# Side-chain changes in a minibinder directed at an SPW repeat protein

The target was an SPW repeat domain-containing protein from Sphingobacterium sp.

Target sequence: MQRTISTSTHAFLDYLASVTLLGGPWIFGFQHEPMAKTISLLSGAAIAMVSFFTYFEGGVVRFLSMRVHLSLDALVGLSLIAVPMMFNFSDPGRTFIITMGTLNFAGAVSTWSSPPKDLVK

Starting binder sequence: ETPETKLVIFFFKTMKKVLTFGPEIEAKADEGEEDEEAIEEAEDEFIAELALEVVEFLFELAEEENQ

The two are predicted to dock like this:
């Protein structure tokens, strides 16, 4: 049996990550760097919006499949890892964004290995 | 004009595509035209195309910023 996270746990972690990314520029002091700030804010918004519209425990207006949701989470995660390599961010912003991207990607992959049982039934 | 503005515009364009795709795939499933495997293939193709658009946008934006 794989040690994977459930879709319910994934929902909690997604909304937590969203709030953290939305607050990150001010929490970690990179609010004066426009590109890093914008990337953090937009990724947080993206995670929340995608989660809101997905068929899982975190969804409210459900029309996105969990497959699409996890794929988008992975894409966001990889983007957050890559962006600090493409732009010059200060250490607080760079470290934060890479860390959040890594965690988001890991969460997507971990949930993918145990598809929701309500979808499989 | 600023790179941040271009990023915001791309974000809204991309999110519109995602939110449009969901109802479109549900409508096809309701018509009974596609089975589960065909729907999954359409989802994979959508994600692949979106990923390519994201990569192309980020490289273009980074090139502009570094020049």

All structures and outcomes described here were computed rather than measured, and real binding may differ.

(1) p.Glu26Asp/p.Leu58Ile: a better binder in prediction. In the binder's first helix, the shorter Asp26 kept the hydrogen bond to target Tyr55 and the contact with target Phe63, and now also rested against the tyrosine. In the second helix, Ile58 met target Val83 and Met86 as leucine had, while binder Leu50 and Val54 gained contact with target Leu75. Closer packing may explain the gain, although neither change was isolated. This mutant became the parent sequence.

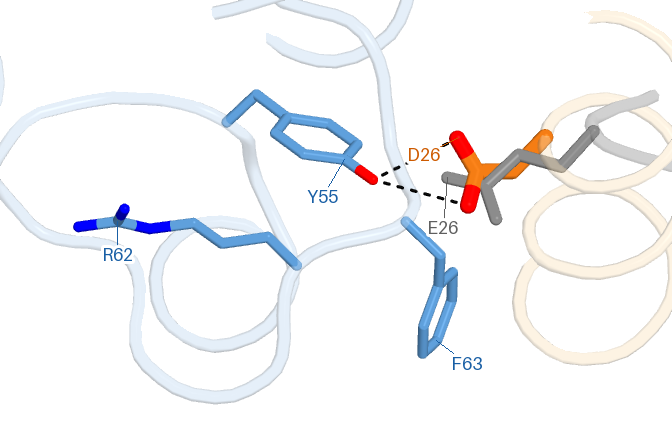
The p.Glu26Asp change, with the old side chain in gray, the new one in orange, and target Tyr55, Arg62 and Phe63 in blue. Each close-up shows one of several predicted models, with close polar atoms joined by dashes; the text goes by what most predictions agree on, which may be fewer bonds.

(2) As modelled, p.Asp26Phe/p.Glu40Asn was a loss for binding. Binder Phe26 still lay against target Tyr55 and Phe63, but its ring could not supply the aspartate's hydrogen bond. In the second helix, binder Asn40 stayed beside target Arg67 and added a hydrogen bond to it. The missing bond to the tyrosine therefore seemed the likelier cause, and the parent sequence was kept.

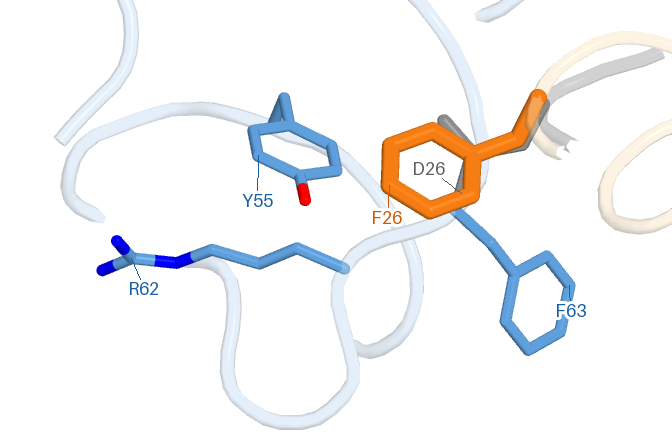
The p.Asp26Phe change beside target Tyr55, Arg62 and Phe63.

(3) Predicted binding with p.Leu7Phe/p.Phe21Trp/p.Leu61Lys worsened sharply. Binder Leu7 had sat among target Met35, Thr38, Ile39 and Leu42; the larger phenylalanine left Thr38 and Leu42 and reached target Phe87. Binder Lys61 placed a charge beside that same ring and lost target Met35, and binder Glu4 lost its hydrogen bond to the Met35 backbone. Disruption of this largely nonpolar patch probably outweighed the fuller contact of binder Trp21 with target Val68. None of the changes was retained.

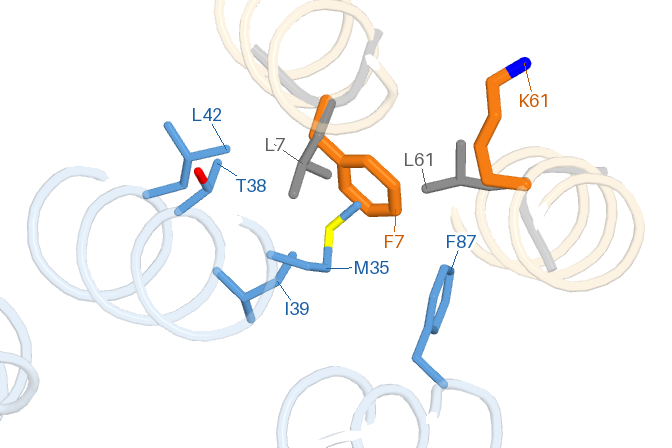
The p.Leu7Phe/p.Leu61Lys changes with target Met35, Thr38, Ile39, Leu42 and Phe87.

(4) With p.Glu40Asn/p.Phe59Ile swapped in, the binder was expected to bind much like the parent sequence, which stayed in place. Binder Asn40 still touched target Arg67, and binder Ile59 still touched target Met86. The apparent tolerance of asparagine supported the inference that mutant 2 had suffered mainly at position 26.

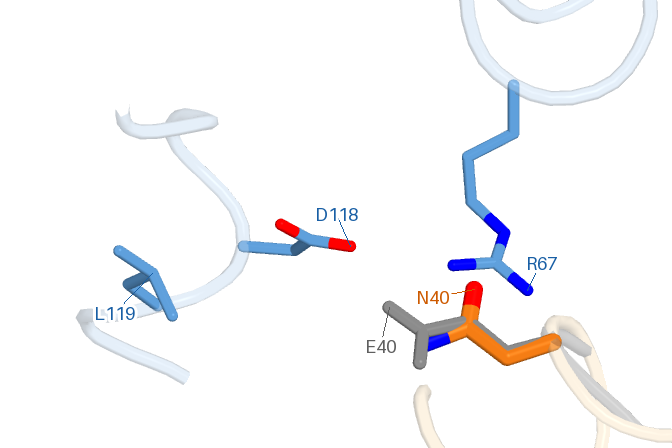
The p.Glu40Asn change near target Arg67, Asp118 and Leu119.

(5) The computed outcome of p.Glu36Ala/p.Ala51Glu was no real change in binding to the target. Binder position 36 made no persistent contact in either form. Binder Glu51 reached target Leu75, which alanine had only grazed, but the cost of a charge near a nonpolar side chain may have offset the added contact. Neither change was kept.

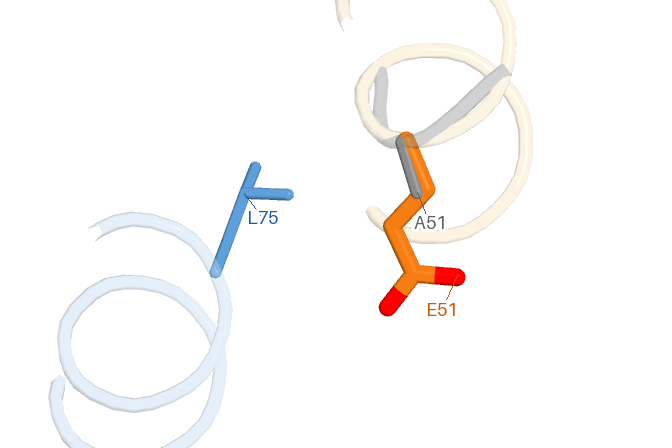
The p.Ala51Glu change opposite target Leu75.

(6) p.Leu19Ile/p.Pro23Lys: a better binder, according to the prediction. Binder Ile19 retained target Phe53 and Phe63, and binder Lys23 lay against Phe63 as proline had, so the contacts did not explain the gain. Replacing proline, which lacks a backbone amide hydrogen, may have steadied the first helix, but this was not tested alone. Both changes entered the parent sequence.

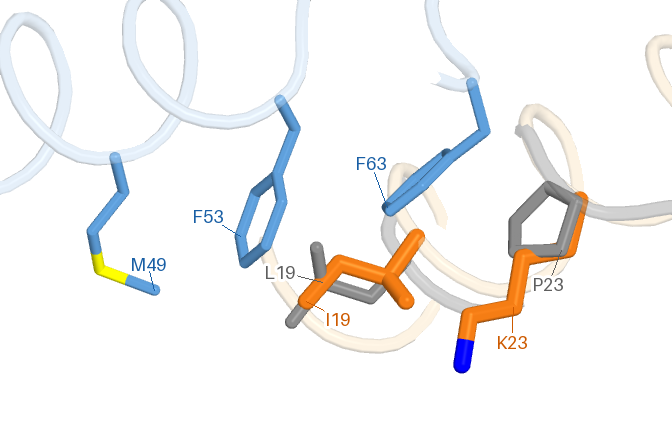
The p.Leu19Ile/p.Pro23Lys changes with target Met49, Phe53 and Phe63.

(7) Judged by the model, p.Glu40Asp/p.Ala51Thr was neutral for binding. Binder Asp40 preserved a backbone hydrogen bond with target Arg67 and added a salt bridge, while binder Thr51 met target Leu75 more fully than alanine had. Extra contacts thus brought no clear advantage, and the parent sequence stood.

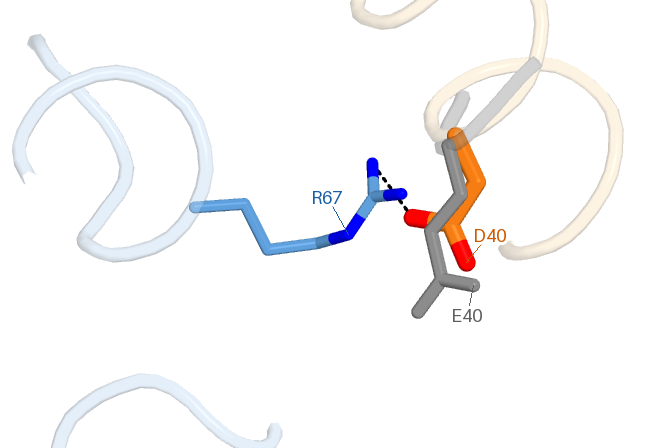
The p.Glu40Asp change beside target Arg67.

(8) Modelled binding with p.Glu40Lys/p.Glu43Val/p.Ile47Gly worsened greatly, and the binder could not be placed reliably. In the parent sequence, binder Glu43 had formed a hydrogen bond to target Ser65 and a salt bridge to target Arg67, while binder Ile47 covered target Ser71 and Leu72. The changes removed acidic groups near the arginine, set a like charge beside it, and replaced a nonpolar side chain with helix-weakening glycine. Any of these could have contributed, and all were discarded.

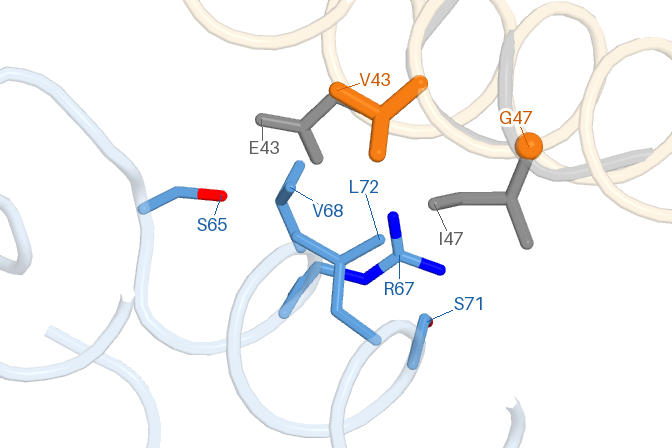
The p.Glu43Val/p.Ile47Gly changes superimposed on the parent pose, with target Ser65, Arg67, Val68, Ser71 and Leu72.

(9) Once p.Glu4Lys/p.Ile19Pro/p.Asp44Gln was introduced, the binder ended up far weaker in prediction, with no dependable placement. Previously, binder Glu4 had bonded to the backbone of target Met35, binder Ile19 had met target Phe53 and Phe63, and binder Asp44 had paired with target Arg67. Charge reversal, a proline within a helix and a lost salt bridge were all plausible causes. The parent sequence was retained.

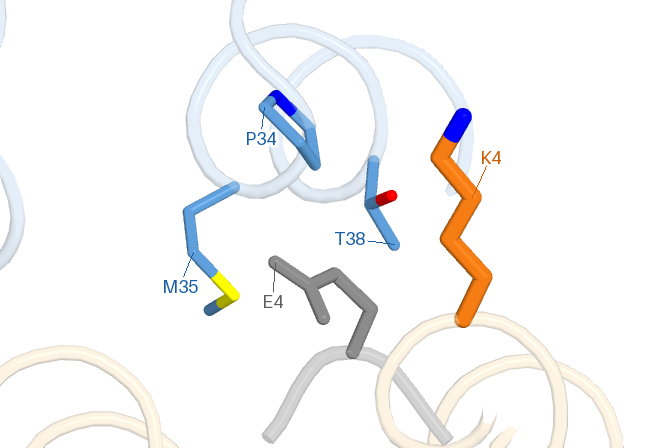
The p.Glu4Lys change with target Pro34, Met35 and Thr38.

(10) The predicted outcome of p.Met15Phe/p.Asp26Met was a loss of binding to the target. Binder Phe15 kept target Met49 and added Phe53, but binder Met26 touched only target Phe63, giving up Tyr55 and its hydrogen bond. As in mutant 2, a nonpolar residue at position 26 accompanied a decline, suggesting that the tyrosine needed a polar partner. The mutant was set aside.

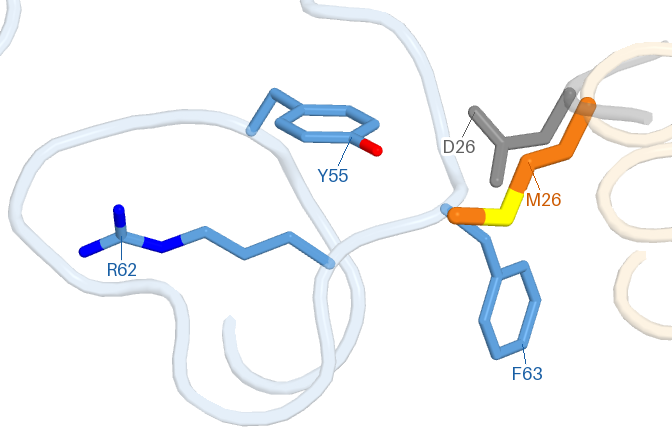
The p.Asp26Met change beside target Tyr55, Arg62 and Phe63.

(11) p.Asp44Trp/p.Ile47Phe/p.Ala51Phe: a much worse binder, as computed. Binder Trp44 forfeited the salt bridge to target Arg67 and merely brushed target Trp112. Binder Phe47 exchanged target Leu72 for Leu75, which binder Phe51 also contacted, and binder Glu40 lost its backbone hydrogen bond with the arginine. Bulky rings on successive helical turns may have fitted this surface poorly, and none was carried forward.

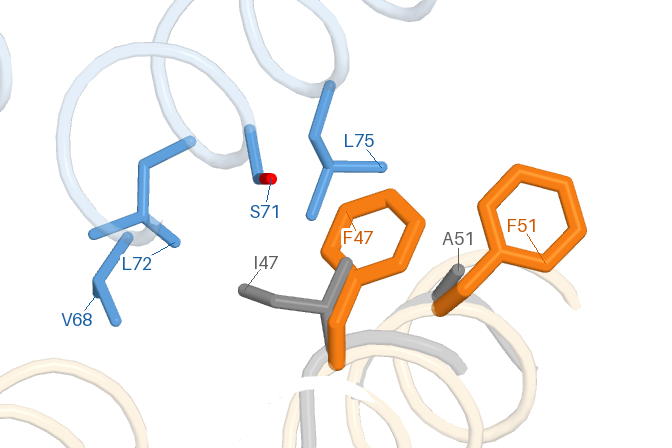
The p.Ile47Phe/p.Ala51Phe changes with target Val68, Ser71, Leu72 and Leu75.

(12) On the model's evidence, p.Ile19Met/p.Glu43Tyr was a large loss for binding. Binder Tyr43 lay against target Arg67 and Val68 without the glutamate's salt bridge or its hydrogen bond to target Ser65. Binder Met19 left target Phe53 and Phe63, and the binder shifted, drawing its Leu7 away from target Thr38 and Leu42. Either replaced residue may have helped to hold the helices in position. The parent sequence remained.

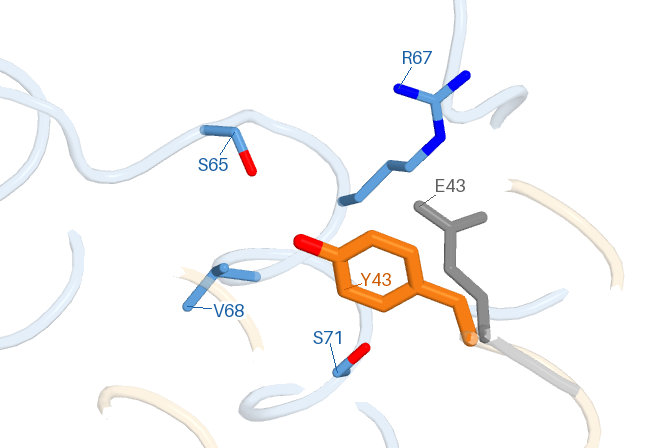
The p.Glu43Tyr change, with the parent binder superimposed on the mutant pose, near target Ser65, Arg67, Val68 and Ser71.

(13) Expected binding with p.Glu4Tyr/p.Lys23Met/p.Val54Asn worsened. Binder Tyr4 touched target Pro34 and Thr38 but lost the hydrogen bond to the Met35 backbone. Binder Asn54 traded nonpolar contact with target Leu75 for a hydrogen bond to target Ser79, while binder Met23 stayed on target Phe63. The new bond apparently did not repay these losses, and the changes were dropped.

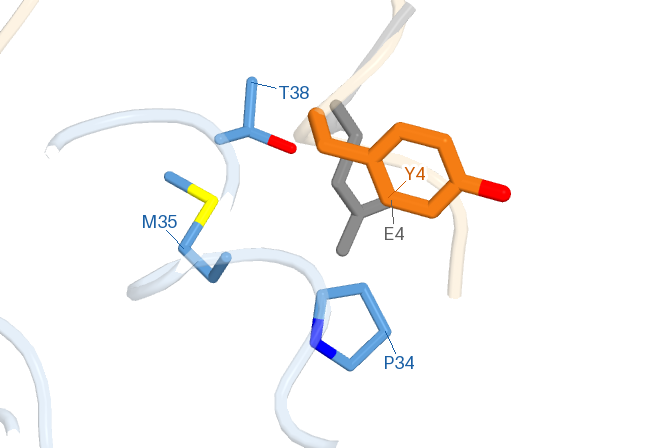
The p.Glu4Tyr change with target Pro34, Met35 and Thr38.

(14) With p.Ala51Thr/p.Phe59Ile/p.Ala62Trp swapped in, the binder ended up stronger in prediction. Where alanine had touched only target Met86, binder Trp62 covered Met86 and Phe87 and formed a hydrogen bond to the Met86 backbone, as suits a broad ring bearing an NH group. Binder Thr51 engaged target Leu75, whereas binder Ile59 lost steady contact. Because the other changes had appeared in neutral mutants 4 and 7, tryptophan seemed the likeliest contributor, though it was not isolated. This mutant became the parent sequence.

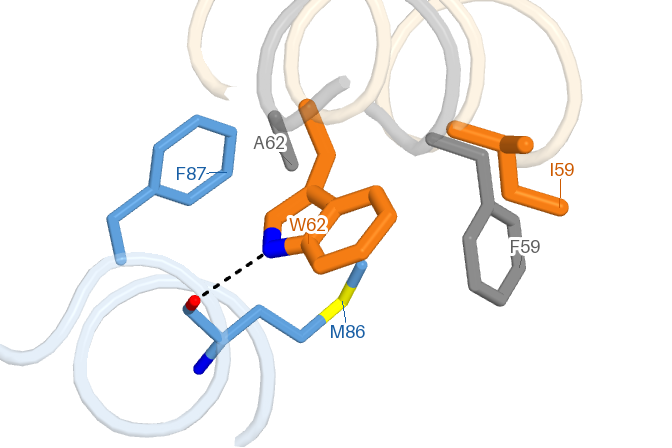
The p.Phe59Ile/p.Ala62Trp changes beside target Met86 and Phe87.

(15) The modelled outcome of p.Val8Thr/p.Ile47Leu/p.Trp62Ala was a loss of binding to the target. Binder Ala62 still touched target Met86 and Phe87 but lacked the hydrogen bond, and the more polar binder Thr8 only skimmed target Leu42, on which valine had rested. Binder Leu47 added target Val68, while binder Thr51 lost target Leu75. The result was consistent with a useful tryptophan without proving it, and the parent sequence was kept.

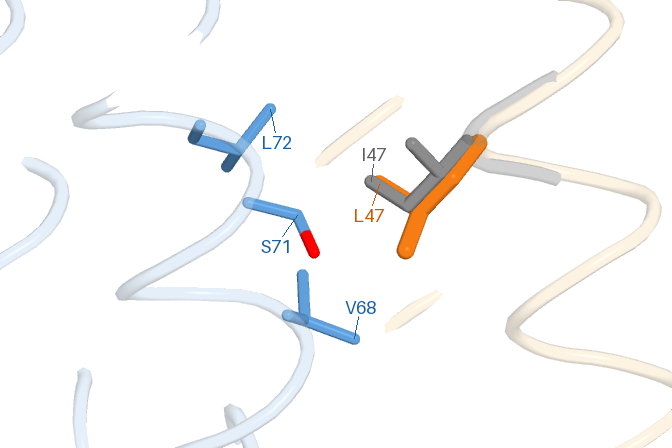
The p.Ile47Leu change with target Val68, Ser71 and Leu72.

(16) As predicted by the model, p.Pro3Phe/p.Glu4Ser was a loss for binding. Binder Phe3 kept target Met35 and reached Phe87. Binder Ser4 formed a hydrogen bond to target Thr38 but gave up Pro34 and the Met35 backbone, and binder Leu7 also lost the methionine. Glutamate may have been better suited to the start of this target helix, where backbone amides are typically exposed. Neither change was adopted.

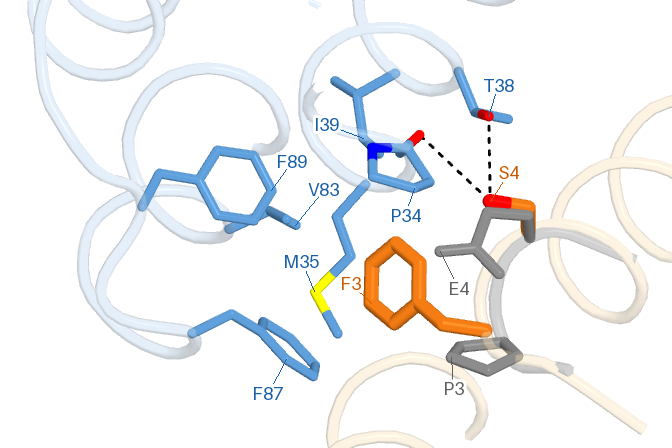
The p.Pro3Phe/p.Glu4Ser changes among target residues including Pro34, Met35, Thr38 and Phe87.

(17) In computation, p.Leu7Ala/p.Trp62Ala was a loss for binding. Binder Ala7 only grazed target Thr38 and Leu42, whereas leucine had lain against Met35, Thr38 and Ile39. Binder Ala62 again lacked the hydrogen bond to target Met86, and binder Pro3 lost target Met35. Both truncations could have loosened this end of the interface, and the parent sequence stood.

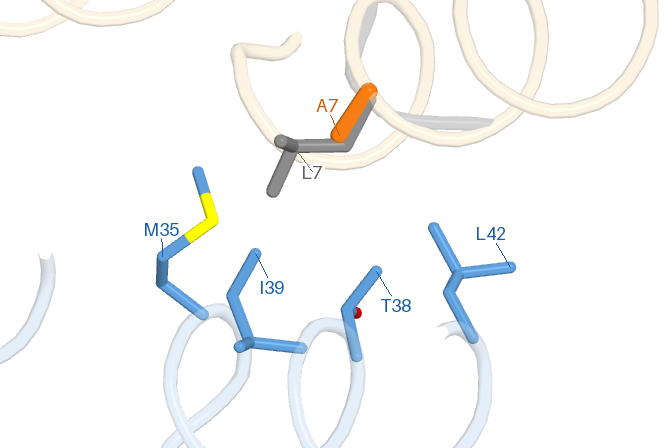
The p.Leu7Ala change with target Met35, Thr38, Ile39 and Leu42.

The best design overall was mutant 14, which carried p.Leu19Ile/p.Pro23Lys/p.Glu26Asp/p.Ala51Thr/p.Leu58Ile/p.Phe59Ile/p.Ala62Trp. It was predicted to bind far better than the starting design, and its interface was modelled with confidence.

Final binder sequence: ETPETKLVIFFFKTMKKVITFGKEIDAKADEGEEDEEAIEEAEDEFIAELTLEVVEFIIELWEEENQ

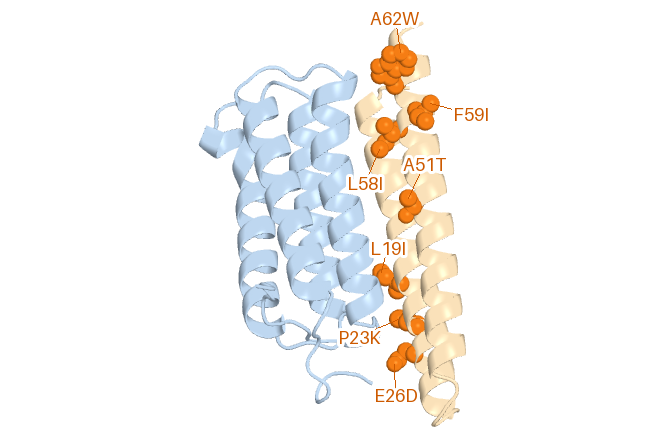
The final complex, with the target in pale blue, the binder in pale orange, and side chains that differ from the start as orange spheres.

Taken together, the predictions favored two helices presenting a nonpolar face secured by specific polar contacts, although changes always came in groups and individual roles remained inferences. On the first helix, binder Leu7 covered target Met35, Thr38 and Ile39, binder Phe11 met target Leu42, Ala45 and Ala46, and binder Ile19 met target Phe53 and Phe63. On the second, medium aliphatic side chains at binder positions 47, 54 and 58 followed the target from Leu72 to Met86. A large ring able to donate a hydrogen bond was favored at binder position 62, beside target Met86 and Phe87.

Acidic side chains were favored at binder position 4 for the target Met35 backbone, at 26 for target Tyr55, at 43 for target Ser65 and Arg67, and at 44 for the same arginine. In the final model, binder Asp26 and Asp30 also paired with target Lys121. Binder positions 36, 40, 51 and 59 tolerated some variation. The predictions disfavored mutants that removed the acids at 4, 26, 43 or 44, placed aromatic rings or very small residues at 7 or 47, or introduced proline into a helix, even when some of those mutants made new contacts.